# Reshaping a minibinder's interface with the LexA repressor

The starting design was a helical minibinder of 91 residues, modelled with its first helix lying across the LexA repressor of Gammaproteobacteria. All structures and binding effects described here were computed rather than measured.

Target sequence: MKALTARQQQVYDLVRDHISQTGMPPTRAEIASQLGFRSPNAAEEHLKALARKGVIEIVSGASRGIRFAT

Starting design: NNLINEALSDLRDEVYDEFIDMVNQAISLKEIKKVFKALKKKNKGNKKVLKALKATEKVFKKLAKDPSLSLDTIKGILYKKMHYFLVKYVQ

Predicted structure:
Amino acid sequence: MKALTARQQQVYDLVRDHISQTGMPPTRAEIASQLGFRSPNAAEEHLKALARKGVIEIVSGASRGIRFAT
Amino acid sequence: NNLINEALSDLRDEVYDEFIDMVNQAISLKEIKKVFKALKKKNKGNKKVLKALKATEKVFKKLAKDPSLSLDTIKGILYKKMHYFLVKYVQ
Repeated sequence: MKALTARQQQVYDLVRDHISQTGMPPTRAEIASQLGFRSPNAAEEHLKALARKGVIEIVSGASRGIRFAT
Repeated sequence: NNLINEALSDLRDEVYDEFIDMVNQAISLKEIKKVFKALKKKNKGNKKVLKALKATEKVFKKLAKDPSLSLDTIKGILYKKMHYFLVKYVQ
């Protein structure tokens, strides 16, 4: 598994913790709010970066469509 | 060569993360212009990263002239273009 940048690790941990606490992945807006991003677009791009590294899978068309790759 | 490819991938990721974060915080087109200036200065020692930044900045200058585009729309386009140019030039 490829190493994550500090920001990528922060987003990864947020998604993991949100699922652990709520049973569901966070939305882009929830990620943005948690990390102080001004818009969900920045959260989306960090999620895409994680997906390119193969650590998550993004399910298009679903606001909570994030799954960890195992 | 796997080690070289991993180092280039790490470089692209670090530059991209910083680009996203700095552009995200901008509240105006003027602030986005400052982001490009700062990142070009920071990366002056890497010709390939500079090429990606300059190509993305060229797109930004065209988008900034279009009054129908919102700040958020411009940002979204810039994220996509920056990733594309990093992949294209930083290899």

Along the binder's helix 1, D13, E14, Y16, D17, I20 and D21 faced a target surface made up of T5, R7, A42, E45, H46 and K53. Binder N24, Q25 and I27 met the target loop running from G36 to S39. From helix 4, binder Y79 rested against target N41 and E45, while binder H83 reached target R52.

## 1. D10N

The first mutant, D10N in helix 1, outperformed the starting design in silico. The aspartate had no stable contact with the target, the asparagine only grazed target K53, and binder Q25 lost a hydrogen bond to target R38. These contacts did not explain the gain. D10N was carried forward in the running best.

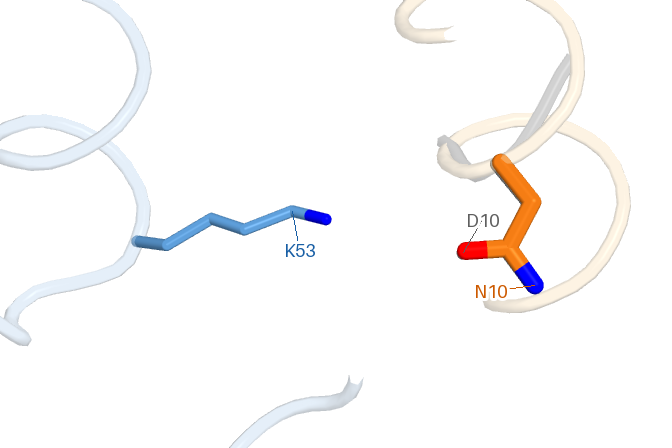
D10N near target K53, with the old side chain in gray, the new one in orange and the target in blue. Throughout, dashed lines are the polar contacts of just the one model drawn; the text goes by what most predictions agree on, which may be fewer bonds.

## 2. H83E

With H83E in helix 4, computed binding went down, and the change was dropped. Glutamate traded the histidine's hydrogen bond to target R52 for a salt bridge, but it also lay close to target E45. Repulsion between the acids probably outweighed the new pairing.

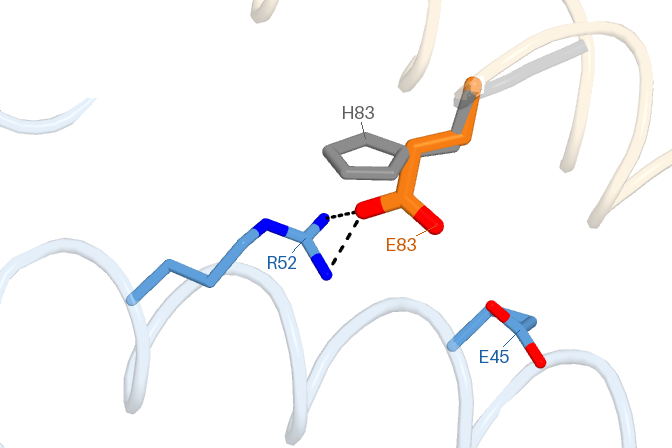
H83E with target E45 and R52.

## 3. E14Y

The predicted effect of E14Y in helix 1 was negative, so E14 stayed. Glutamate had rested against target T5, which the tyrosine scarcely reached, although binder D17 gained contact there. The rigid ring may have fitted this spot less well than a flexible acid.

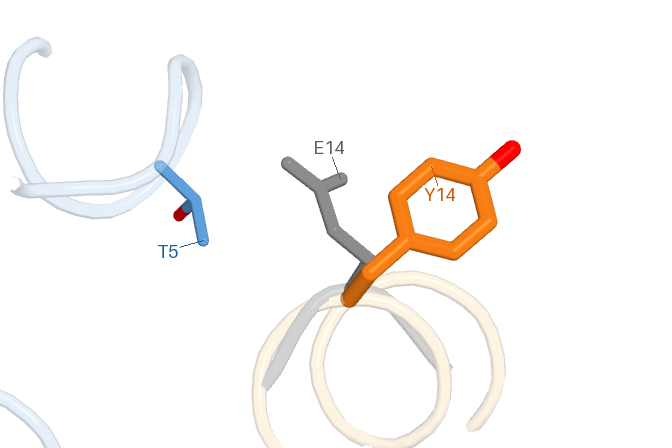
E14Y beside target T5.

## 4. N1Q

N1Q left computed binding essentially unchanged and was not kept. At the binder's N-terminus, neither amide made a lasting contact with the target, so the extra methylene group had little to act on.

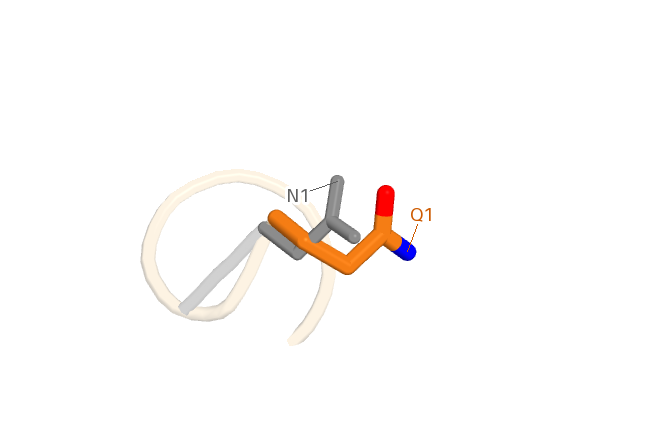
N1Q, with no target residue near enough to be drawn.

## 5. S9E

The helix 1 mutant S9E was predicted to bind better and became the running best. Serine had no settled partner on the target, whereas glutamate formed a salt bridge with target K2 and lay against K53. Binder D13 also gained a hydrogen bond to target Q8. Greater length and a negative charge apparently extended the interface to a basic patch.

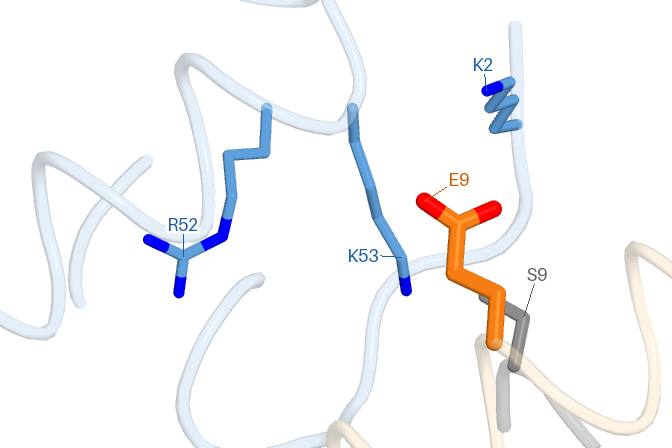
S9E with target K2, R52 and K53.

## 6. I27N

I27N, in the loop after helix 1, underperformed in silico and was set aside. Isoleucine had packed against target R38, but asparagine only brushed it. Arginine has a hydrocarbon stem beneath its charged tip, which a nonpolar side chain may have covered better.

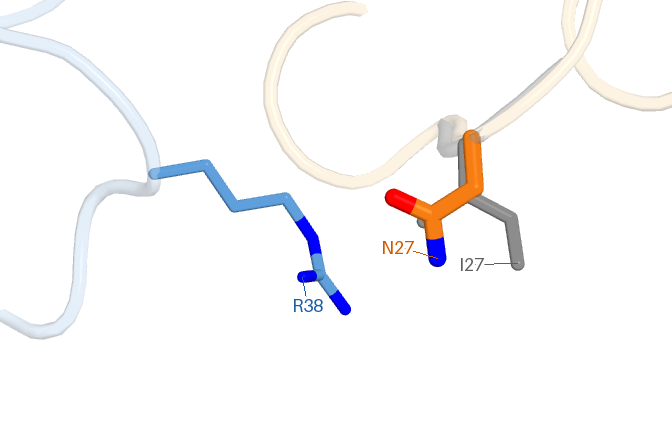
I27N beside target R38.

## 7. N24D

Computed binding went up sharply with N24D, near the end of helix 1, and the change joined D10N and S9E in the running best. Both side chains nestled against target F37, R38 and A42 and hydrogen-bonded to the backbone of R38 and S39. Elsewhere, binder Q25 exchanged its backbone hydrogen bond to target R38 for packing, and binder Y79 lost touch with target N41.

Because position 24 kept the same partners, charge was the likely cause. A carboxylate is a strong acceptor for backbone NH groups, and it would also complement the nearby arginine.

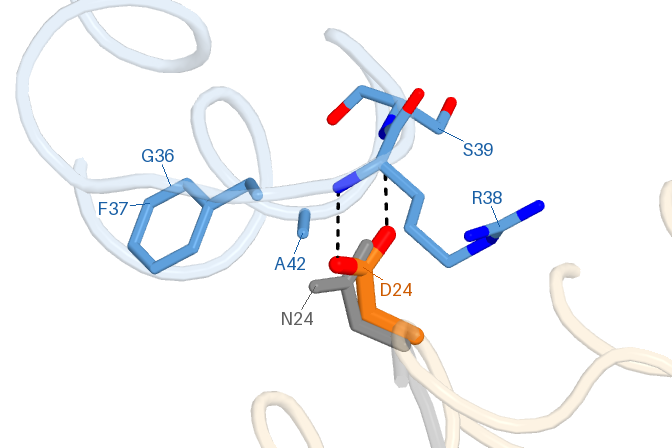
N24D with target G36, F37, R38, S39 and A42.

## 8. D17Y

D17Y, in the middle of helix 1, was predicted to bind far worse and was discarded. Aspartate had hydrogen-bonded to target T5 and lain against R7 and H46. Tyrosine kept H46 but otherwise met Q8 and A49. Binder I20 lost contact with target H46, and a new hydrogen bond from binder N10 to target K53 did not compensate. The ring probably crowded a site suited to a small acid.

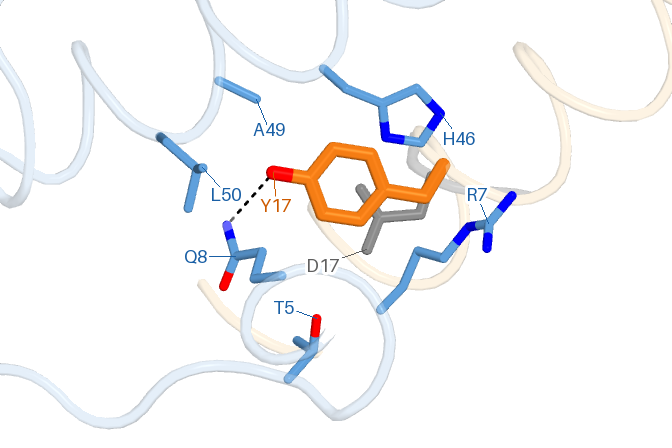
D17Y among target T5, R7, Q8, H46, A49 and L50.

## 9. I27L

The loop change I27L had a neutral predicted effect, and I27 remained. Leucine preserved the packing against target R38, while binder N10 picked up a hydrogen bond to target K53. Together with I27N, this suggested that nonpolar bulk mattered here more than the exact branching.

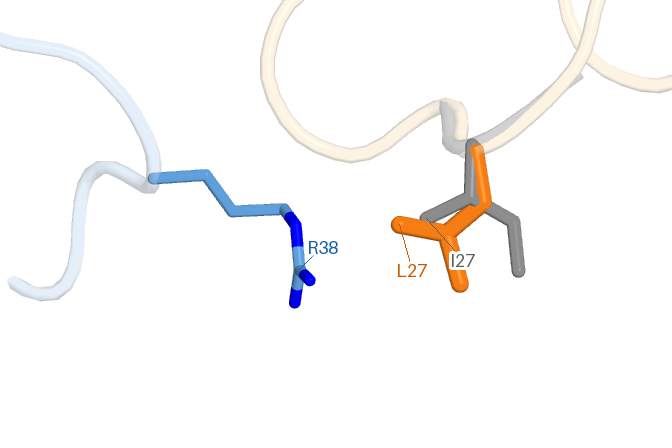
I27L beside target R38.

## 10. Y16W

Y16W in helix 1 lowered computed binding and was not adopted. The tyrosine's hydrogen bond to target E45 gave way to packing of the indole against E45 and A49. The larger ring may have been awkward to accommodate beside a charged residue.

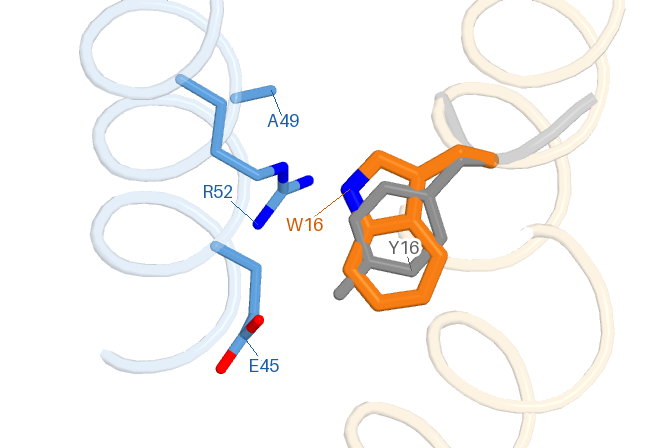
Y16W with target E45, A49 and R52.

## 11. D13Q

For D13Q in helix 1, the predicted effect was strongly negative, so D13 was retained. Glutamine still hydrogen-bonded to target Q8, but merely leaned on K53, with which aspartate had formed a salt bridge. Binder E9 also lost its hold on target K2 and K53. The charge at position 13 thus seemed to support a wider network.

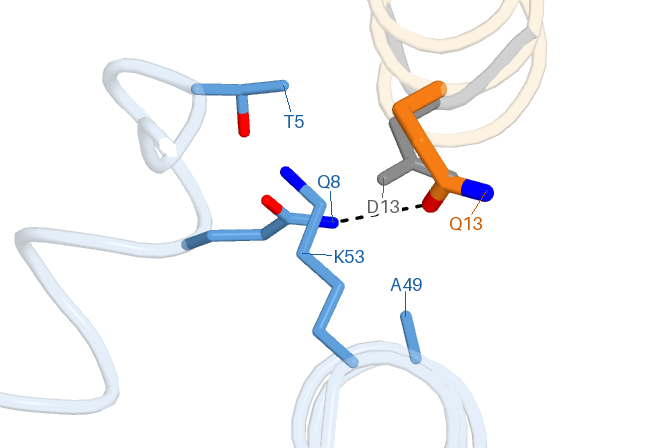
D13Q with target T5, Q8, A49 and K53.

## 12. I20Q

The helix 1 mutant I20Q underperformed by a wide margin in silico and was dropped. Isoleucine had sat against target A42, E45 and H46. The mutant could not be placed reliably on the target, so its contacts were unknown. One plausible cost was burying a polar amide at the centre of the interface.

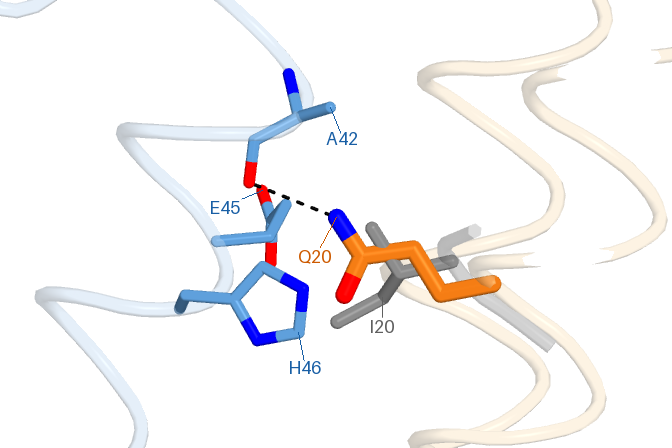
I20Q with target A42, E45 and H46.

## 13. D21K

Computed binding fell steeply with D21K in helix 1, and the running best stood. Aspartate had made a salt bridge with target R7 and a hydrogen bond to H46, while lysine found no stable partner. Besides removing those interactions, the reversed charge probably repelled the arginine.

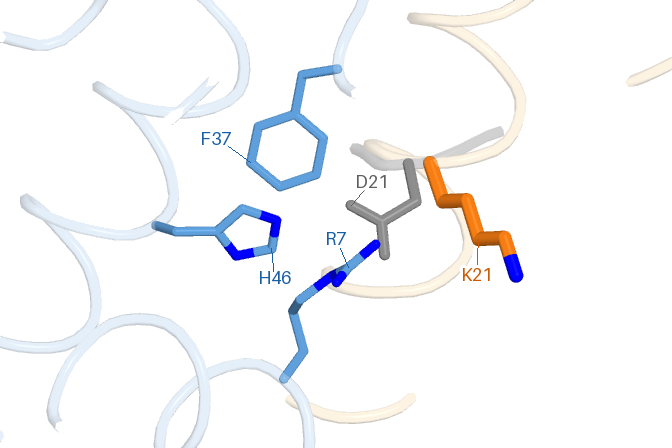
D21K with target R7, F37 and H46.

## 14. Y16M

Y16M was predicted to bind about as well as the running best and was not carried forward. Methionine gave up the hydrogen bond to target E45 and made no persistent contact instead. That bond therefore appeared dispensable, and its loss alone was unlikely to explain the Y16W result.

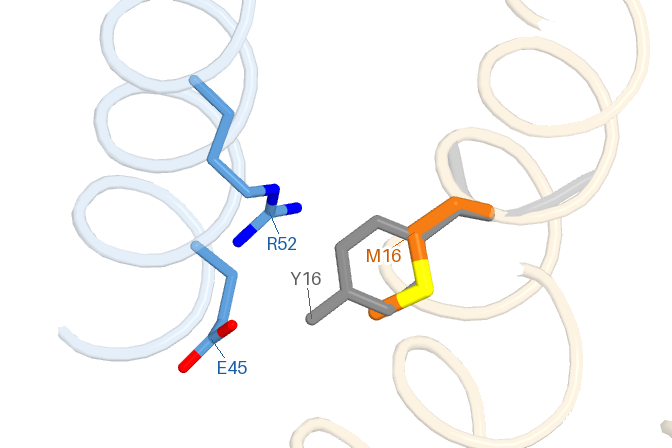
Y16M with target E45 and R52.

## 15. N10D

The reversion N10D was predicted to bind worse, so N10 stayed. Asparagine had skimmed target A3, L4, T5 and K53; aspartate skimmed only A3 and K53, and binder D13 lost its hydrogen bond to target Q8. Another acid among the binder's own acidic residues may have disturbed their arrangement, a reading consistent with the first mutant.

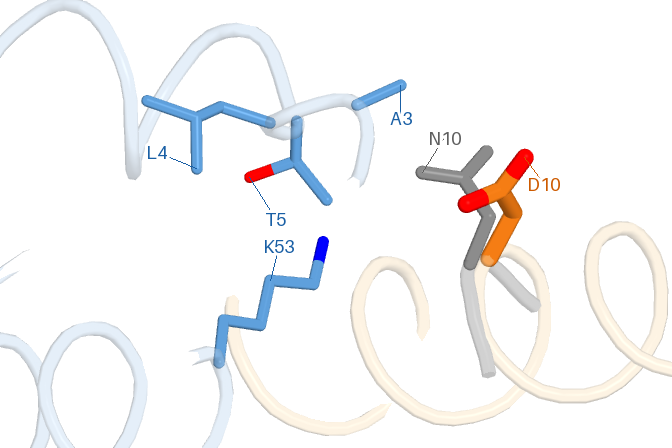
N10D with target A3, L4, T5 and K53.

## 16. D21Y

D21Y had a negative predicted effect and was set aside. Tyrosine settled against target F37 but gave up the aspartate's bonds to R7 and H46. The penalty was smaller than for lysine, perhaps because the neutral ring offered some packing and avoided repulsion.

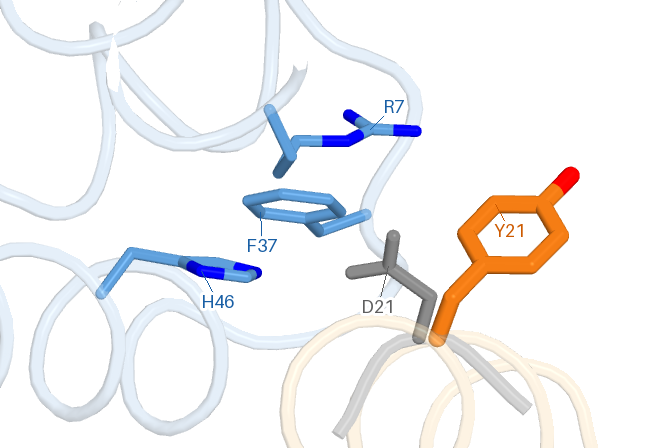
D21Y with target R7, F37 and H46.

## 17. D24Y

With D24Y, computed binding went down a long way, and D24 was kept. Aspartate had fitted closely against the target backbone at R38 and S39, whereas the mutant gave no trustworthy arrangement of the complex. Since both asparagine and aspartate had been accommodated, tyrosine was probably too large for the site.

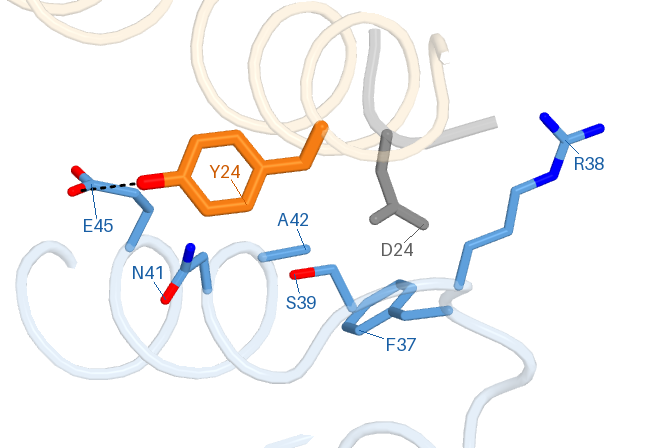
D24Y among target F37, R38, S39, N41, A42 and E45.

## 18. Y16Q

Y16Q roughly matched the running best in silico, and Y16 remained. Glutamine had no enduring contact with target E45 or its neighbours, while binder N10 gained a hydrogen bond to target K53. As with methionine, a flexible side chain seemed able to replace the ring at little cost.

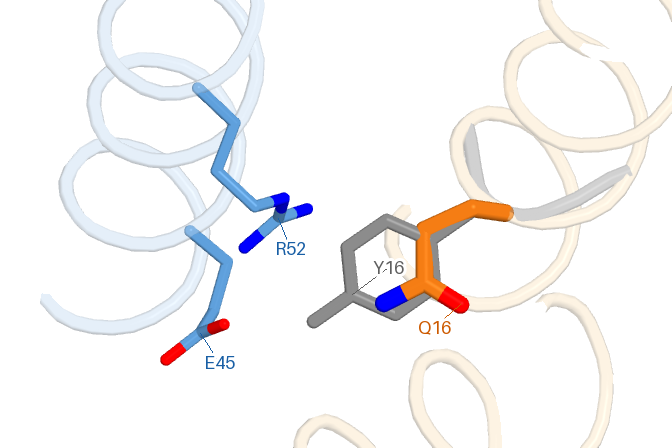
Y16Q with target E45 and R52.

## The final design and what the target wants

The best design combined S9E+D10N+N24D. It was predicted to bind far better than the starting design, and its interface was modelled with confidence.

Final design: NNLINEALENLRDEVYDEFIDMVDQAISLKEIKKVFKALKKKNKGNKKVLKALKATEKVFKKLAKDPSLSLDTIKGILYKKMHYFLVKYVQ

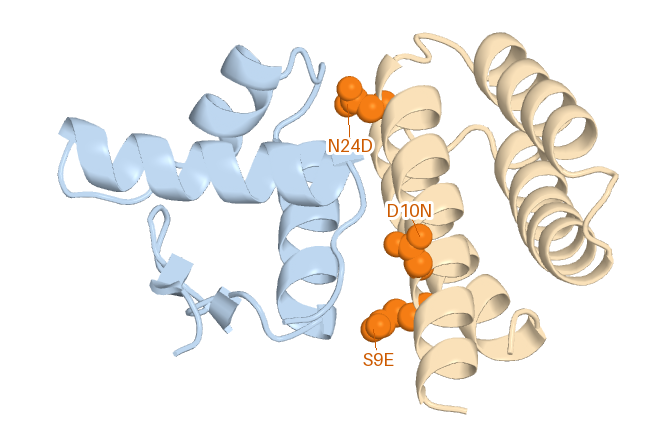
The final complex, with the target in pale blue, the binder in pale orange and the side chains of S9E+D10N+N24D as orange spheres.

The predictions favored a helix with an acidic face around a nonpolar centre. On the binder, that meant E9 reaching target K2, D13 pairing with target K53, D17 and D21 gathered around target R7 and H46, and a compact D24 against the target backbone at R38 and S39. Among them, binder I20 supplied hydrophobic packing that glutamine could not replace.

Toward the edges of the binder's interface, the predictions preferred neutral asparagine to aspartate at position 10, glutamate to tyrosine at 14, and isoleucine or leucine to asparagine at 27. Position 16 accepted tyrosine, methionine or glutamine, but fared worse with tryptophan.

The changes to avoid, by these predictions, were removing the charge at binder position 13, reversing it at 21, and placing tyrosine at 17, 21 or 24. Added negative charge was favored only in particular places: it helped beside target K2 and the R38 loop, but not at binder position 83, where target E45 lay close by.